# Variants of a minibinder against S-formylglutathione hydrolase

The target is bacterial S-formylglutathione hydrolase: MQFAVYLPDNSKDCPLLYFLSGITCTEQNFIQKSGFQQFASKHQVAVVVPDTSPRGEGVPDNEDYKLGYGAGFYLNATREPWSRNYKMYDYITKELPELISNKFEFSKSKIGIFGHSMGGGGAIQCALKNDLYKSVSAFSPICSLHNSTFAKDMFSNYLDNNLDELNTYDPLTLIKNSKKKFESIKIDVGLSDDFLKDLCIDDFIKVCDETGQKLLVTKHPGYDHGYYFINSFIEDHINYHVLILKNVD

The starting binder is: SRLEYMIIVFGRDSDGNLRFRVSYEDSQGRIQSHNINESSFDDFLDMFLADAPDADIDRFLRRVQQ

Every structure and outcome here is a computational prediction, and none has been tested in the laboratory.

1. I8L+D42W is predicted to be strongly deleterious. In the starting binder, I8 pairs its backbone with target F3 and rests against it, while helix residue D42 forms a salt bridge with target K103. The mutant cannot be placed reliably on the target, and we cannot tell which mutation is responsible.

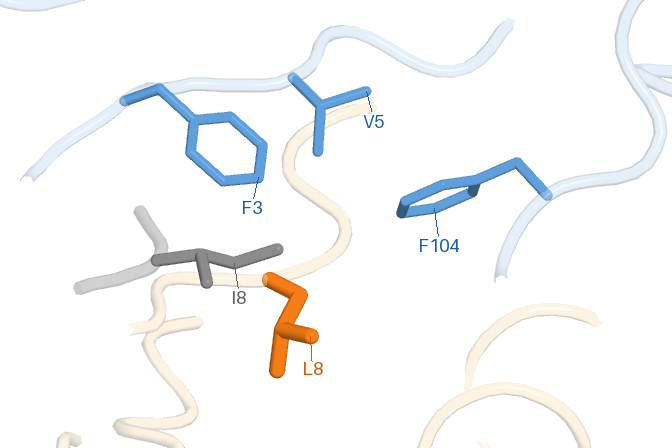
I8L is overlaid on the earlier pose near target F3, V5 and F104, with the old side chain gray, the new one orange and target residues blue. Here and below, any dashes link polar atoms that lie close in one sampled model; the text counts only contacts that most of the models share.

2. E4D+L45I is predicted to be neutral, so the start remains the current lead. The shorter acid in the binder's loop keeps its backbone hydrogen bond to target L7 and gains contact with Y6, but still sits near the like-charged D9. On the helix, I45 retains target F104 and loses K103.

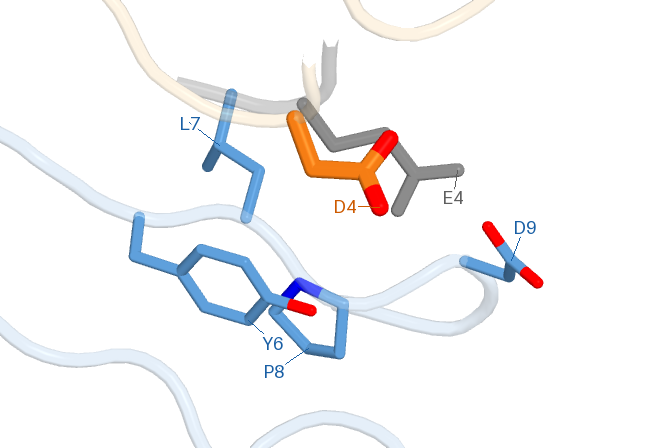
E4D is shown beside target Y6, L7, P8 and D9.

3. M6I+F41Q ranks far lower. In the current lead, M6 on the first strand pairs with target V5, and F41 on the helix leans against target K103. No dependable binding mode emerges for the mutant. Branching on the strand or a polar amide replacing the ring could each be costly.

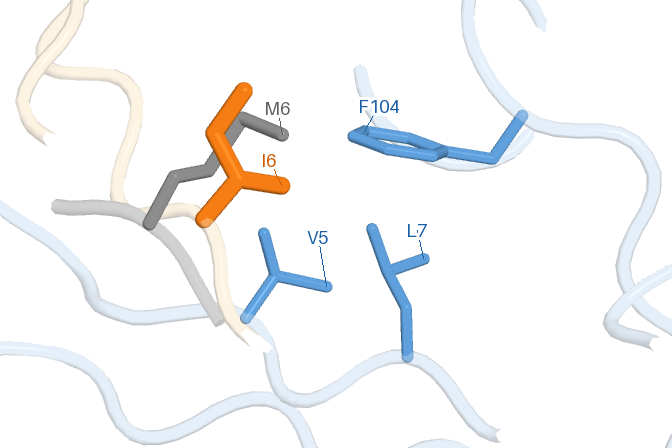
M6I is overlaid on the earlier pose beside target V5, L7 and F104.

4. Y5D+F20Q is expected to be a weaker binder. Binder Y5 lies against target Y6 and I31, and F20 against target L99. In the shifted mutant, D5 hydrogen-bonds to target Y6, S41 and the D9 backbone, while Q20 only grazes target K103. Lost hydrophobic contact and repulsion from D9 may outweigh the new bonds.

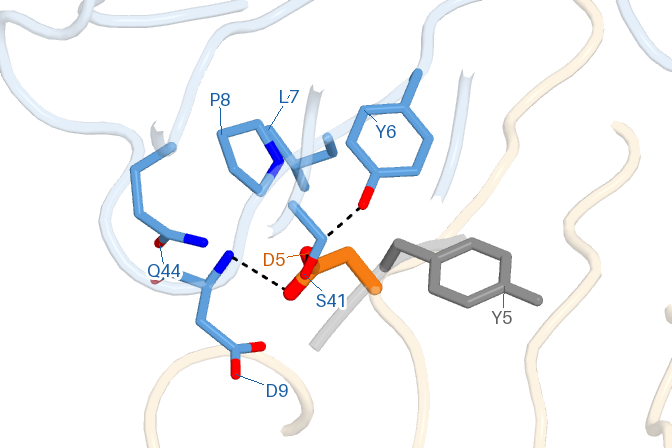
Y5D is shown near target Y6, D9 and S41, with the old binder overlaid on the new pose.

5. F10V+D51R ranks higher and becomes the current lead. Binder F10 contacts target F3, Y91, E95 and L99, whereas V10 keeps only F3. The strand slides, so position 10 pairs with target F3 instead of M1, and M6 with target L7 instead of V5. Loop position 51, previously without a steady partner, gains a salt bridge to target D9 and a hydrogen bond to N10. Either the charge match or the new pairing could explain the gain.

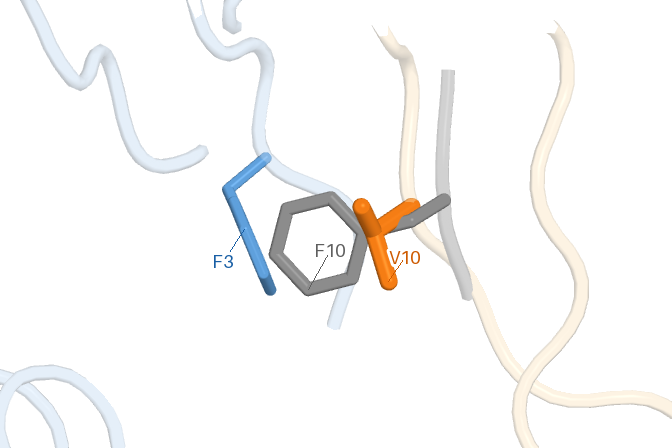
F10V is shown against target F3, with the old binder overlaid on the new pose.

6. With I7M+F41Q, predicted affinity is far lower. In the current lead, I7 meets target Y6 and F41 meets target F104, but the mutant has no trustworthy placement. A second such result with F41Q casts suspicion on glutamine there, without isolating it.

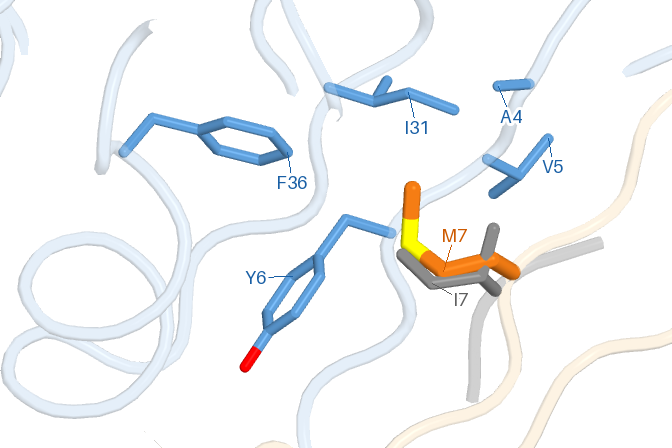
I7M is shown near target Y6, I31 and F36.

7. S1K+V10I is predicted to be deleterious. Binder S1 only brushes target D9, and K1 finds no lasting partner. I10 keeps the valine's interactions with target F3 and also reaches F104, so the contacts do not explain the decline.

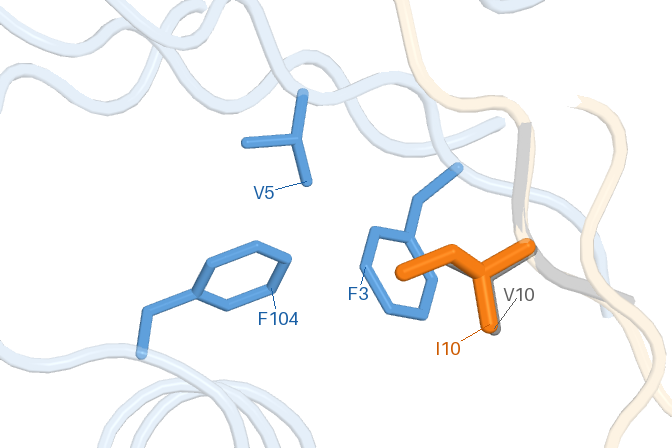
V10I is shown with target F3, V5 and F104.

8. E4P+F48H is predicted to be strongly beneficial, and both mutations join the current lead. P4 gives up a backbone hydrogen bond to target D9 and settles against target Y6. Where F48 has no steady contact, H48 nestles against target L7 and D9 and hydrogen-bonds to S11 and the P8 backbone. The strand moves again, pairing binder Y5 with target L7. Histidine's polar ring plausibly suits this target loop, and proline removes an acid near D9, but their contributions cannot be separated.

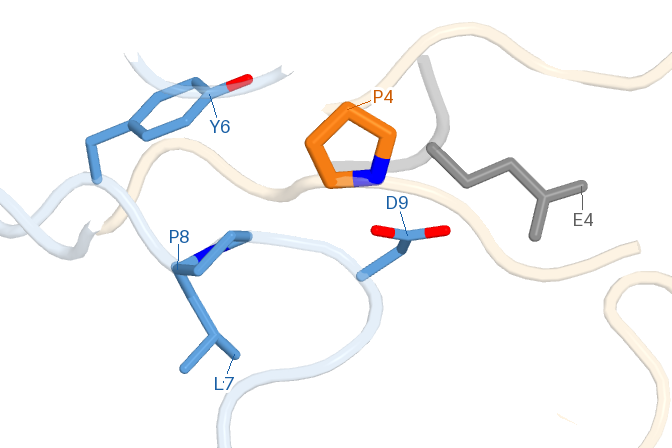
E4P is shown beside target Y6, L7, P8 and D9.

9. P4N+D42Y ranks lower. N4 stays against target Y6 and adds hydrogen bonds to S41 and the D9 backbone. Y42 trades the salt bridge with target K103 for a hydrogen bond and packing, while binder L18, E38 and L45 each lose contact area. The new bonds apparently do not compensate.

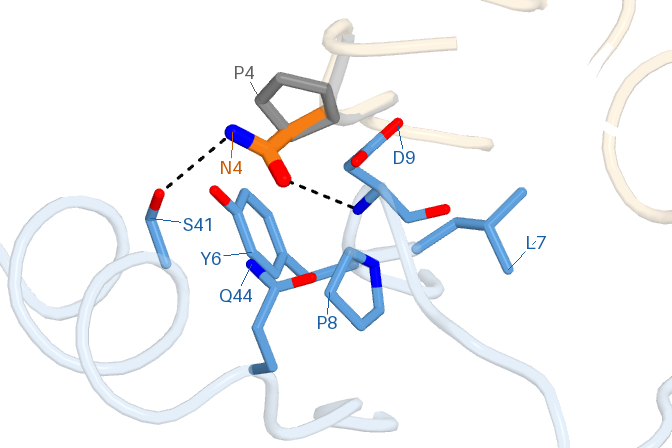
P4N is shown near target Y6, P8, D9 and S41.

10. L18G+F20E is expected to be a much weaker binder. On the binder's second strand, L18 covers target L99 and K103, and F20 lightly touches K103. The mutant yields no reliable complex. Removing both hydrophobic side chains may undermine the interface, the binder's own fold, or both.

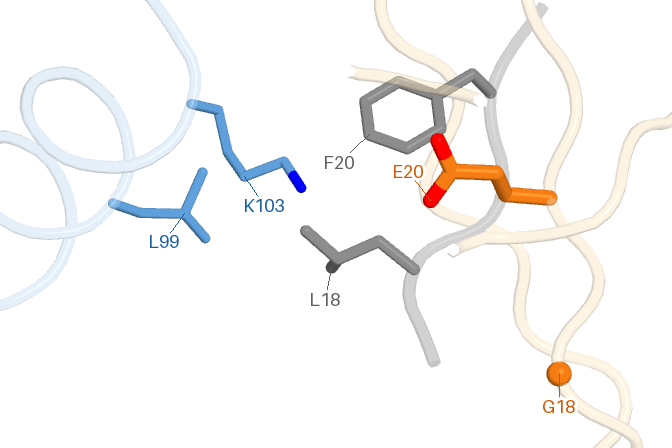
L18G+F20E is overlaid on the earlier pose beside target L99 and K103.

11. H48E+R51L ranks far lower. E48 keeps none of the histidine's contacts with the target loop, L51 loses the arginine's hydrogen bond to the backbone of target D9, and the binder shifts. A likely contributor is repulsion between the new glutamate and D9.

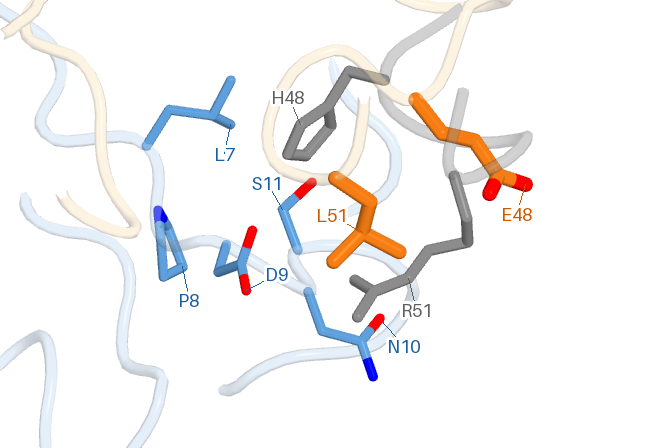
H48E+R51L is shown along target L7, P8, D9, N10 and S11.

12. R2Y+D42Y is predicted to be strongly deleterious. Binder position 2 loses only a glancing contact with target D9. Y42 again replaces the salt bridge to target K103 with a hydrogen bond and packing, and binder E38 and L45 lose their snug fit against target K103 and L7, respectively. This suggests that the acid at 42 matters, although the contacts do not explain why this drop exceeds that of mutant 9.

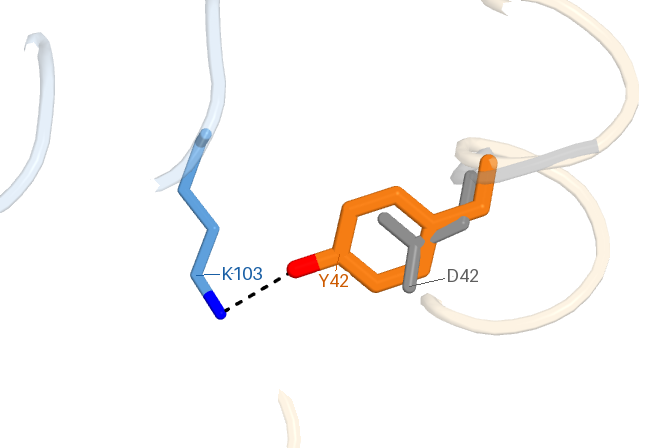
D42Y is shown with target K103.

13. For M6I+H48D, predicted affinity is lower. Binder M6 sits among target Y6, I31 and F36. In the shifted mutant, I6 leaves that patch and pairs its backbone with target L7, while D48 loses the histidine's hold on the target loop. An acid at 48 again looks unsuitable, though losing the methionine may also count.

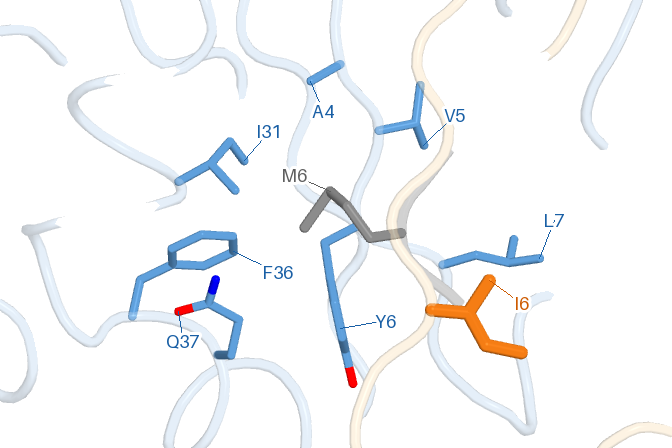
M6I is shown among target Y6, L7, I31 and F36.

14. P4N+F41V is expected to bind far more weakly. N4 exchanges the proline's contact with target Y6 for a backbone hydrogen bond to target D9, and the strand pairing slips. V41 loses the contact with target F104, presumably because valine lacks the ring's reach.

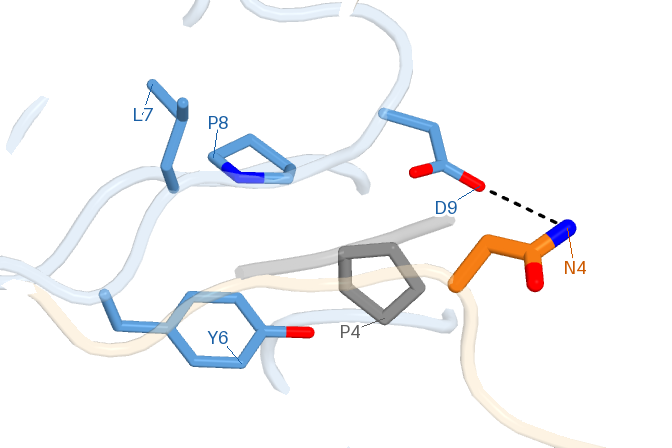
P4N is shown beside target Y6, L7, P8 and D9.

15. L3H+L45F is predicted to be neutral and is not carried forward. Binder position 3 only skims target D9 in either form. F45 keeps the leucine's contacts with target L7 and F104 and adds E105, while binder H48 loses its bond to the backbone of target P8. There seems to be room for a larger hydrophobic residue at 45.

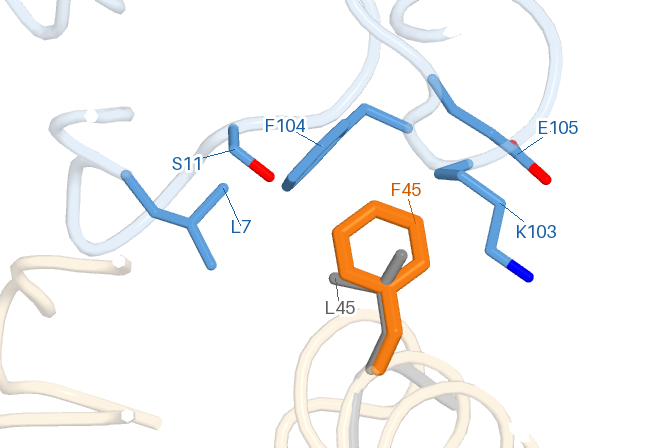
L45F is shown near target L7, F104 and E105.

16. L3M+F41Y ranks about level with the current lead, which stays. M3, like the leucine, scarcely reaches target D9. Y41 keeps a ring against target F104 and adds a hydrogen bond to the K103 backbone, but binder L45 loses target L7 and F104. These gains and losses may cancel.

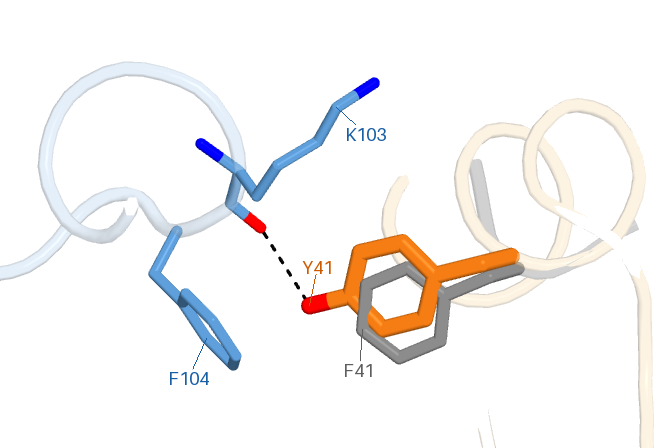
F41Y is shown with target K103 and F104.

17. V10L+R51G leaves predicted affinity about unchanged and is not kept. Binder position 10 now only grazes target Q2, with either side chain. G51 gives up the hydrogen bond to the backbone of target D9, while binder I7 gains side-chain contact with target V5. The arginine therefore seems dispensable in this pose, which points toward H48E as the main problem in mutant 11.

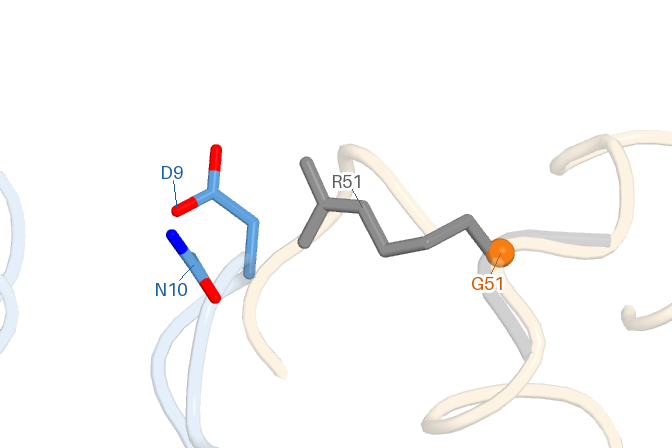
R51G is shown beside target D9 and N10.

The best design overall is mutant 8, which carries E4P+F10V+F48H+D51R, ranks far above the start and has a confidently predicted interface: SRLPYMIIVVGRDSDGNLRFRVSYEDSQGRIQSHNINESSFDDFLDMHLARAPDADIDRFLRRVQQ

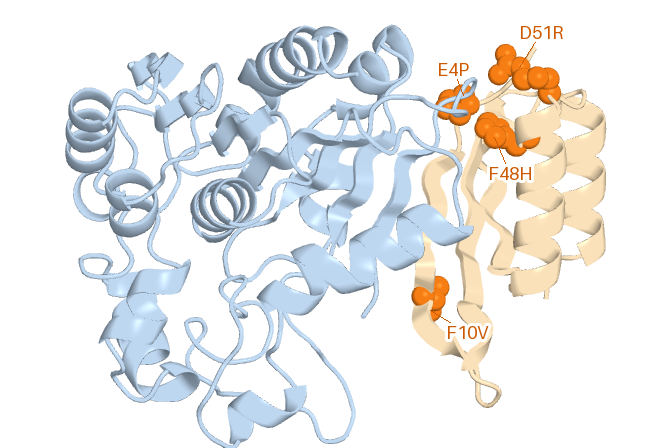
The final complex is shown with the target pale blue, the binder pale orange and the side chains of E4P+F10V+F48H+D51R as orange spheres.

So what does this target want? The predictions favor a binder strand that pairs with the target's own, with binder Y5, I7 and V9 bonding through their backbones to target L7, V5 and F3. They favor nonpolar side chains around that pairing: P4 against target Y6, M6 against target Y6, I31 and F36, and L18 against target L99. On the binder's helix, they favor an aromatic ring at 41 facing target F104, and leucine or phenylalanine at 45 spanning target L7 and F104.

At the polar edges, the predictions favor acids at binder positions 38 and 42 for target K103, and histidine at 48 to hydrogen-bond with the target loop from P8 to S11. Binder positions 3, 10 and 51 appear more forgiving in the final pose. Because the mutations come in pairs, each single-position lesson is an inference, but the predictions argue against acids facing target D9, glutamine or valine at 41, bulky aromatics at 42, and stripping the hydrophobic side chains from 18 and 20.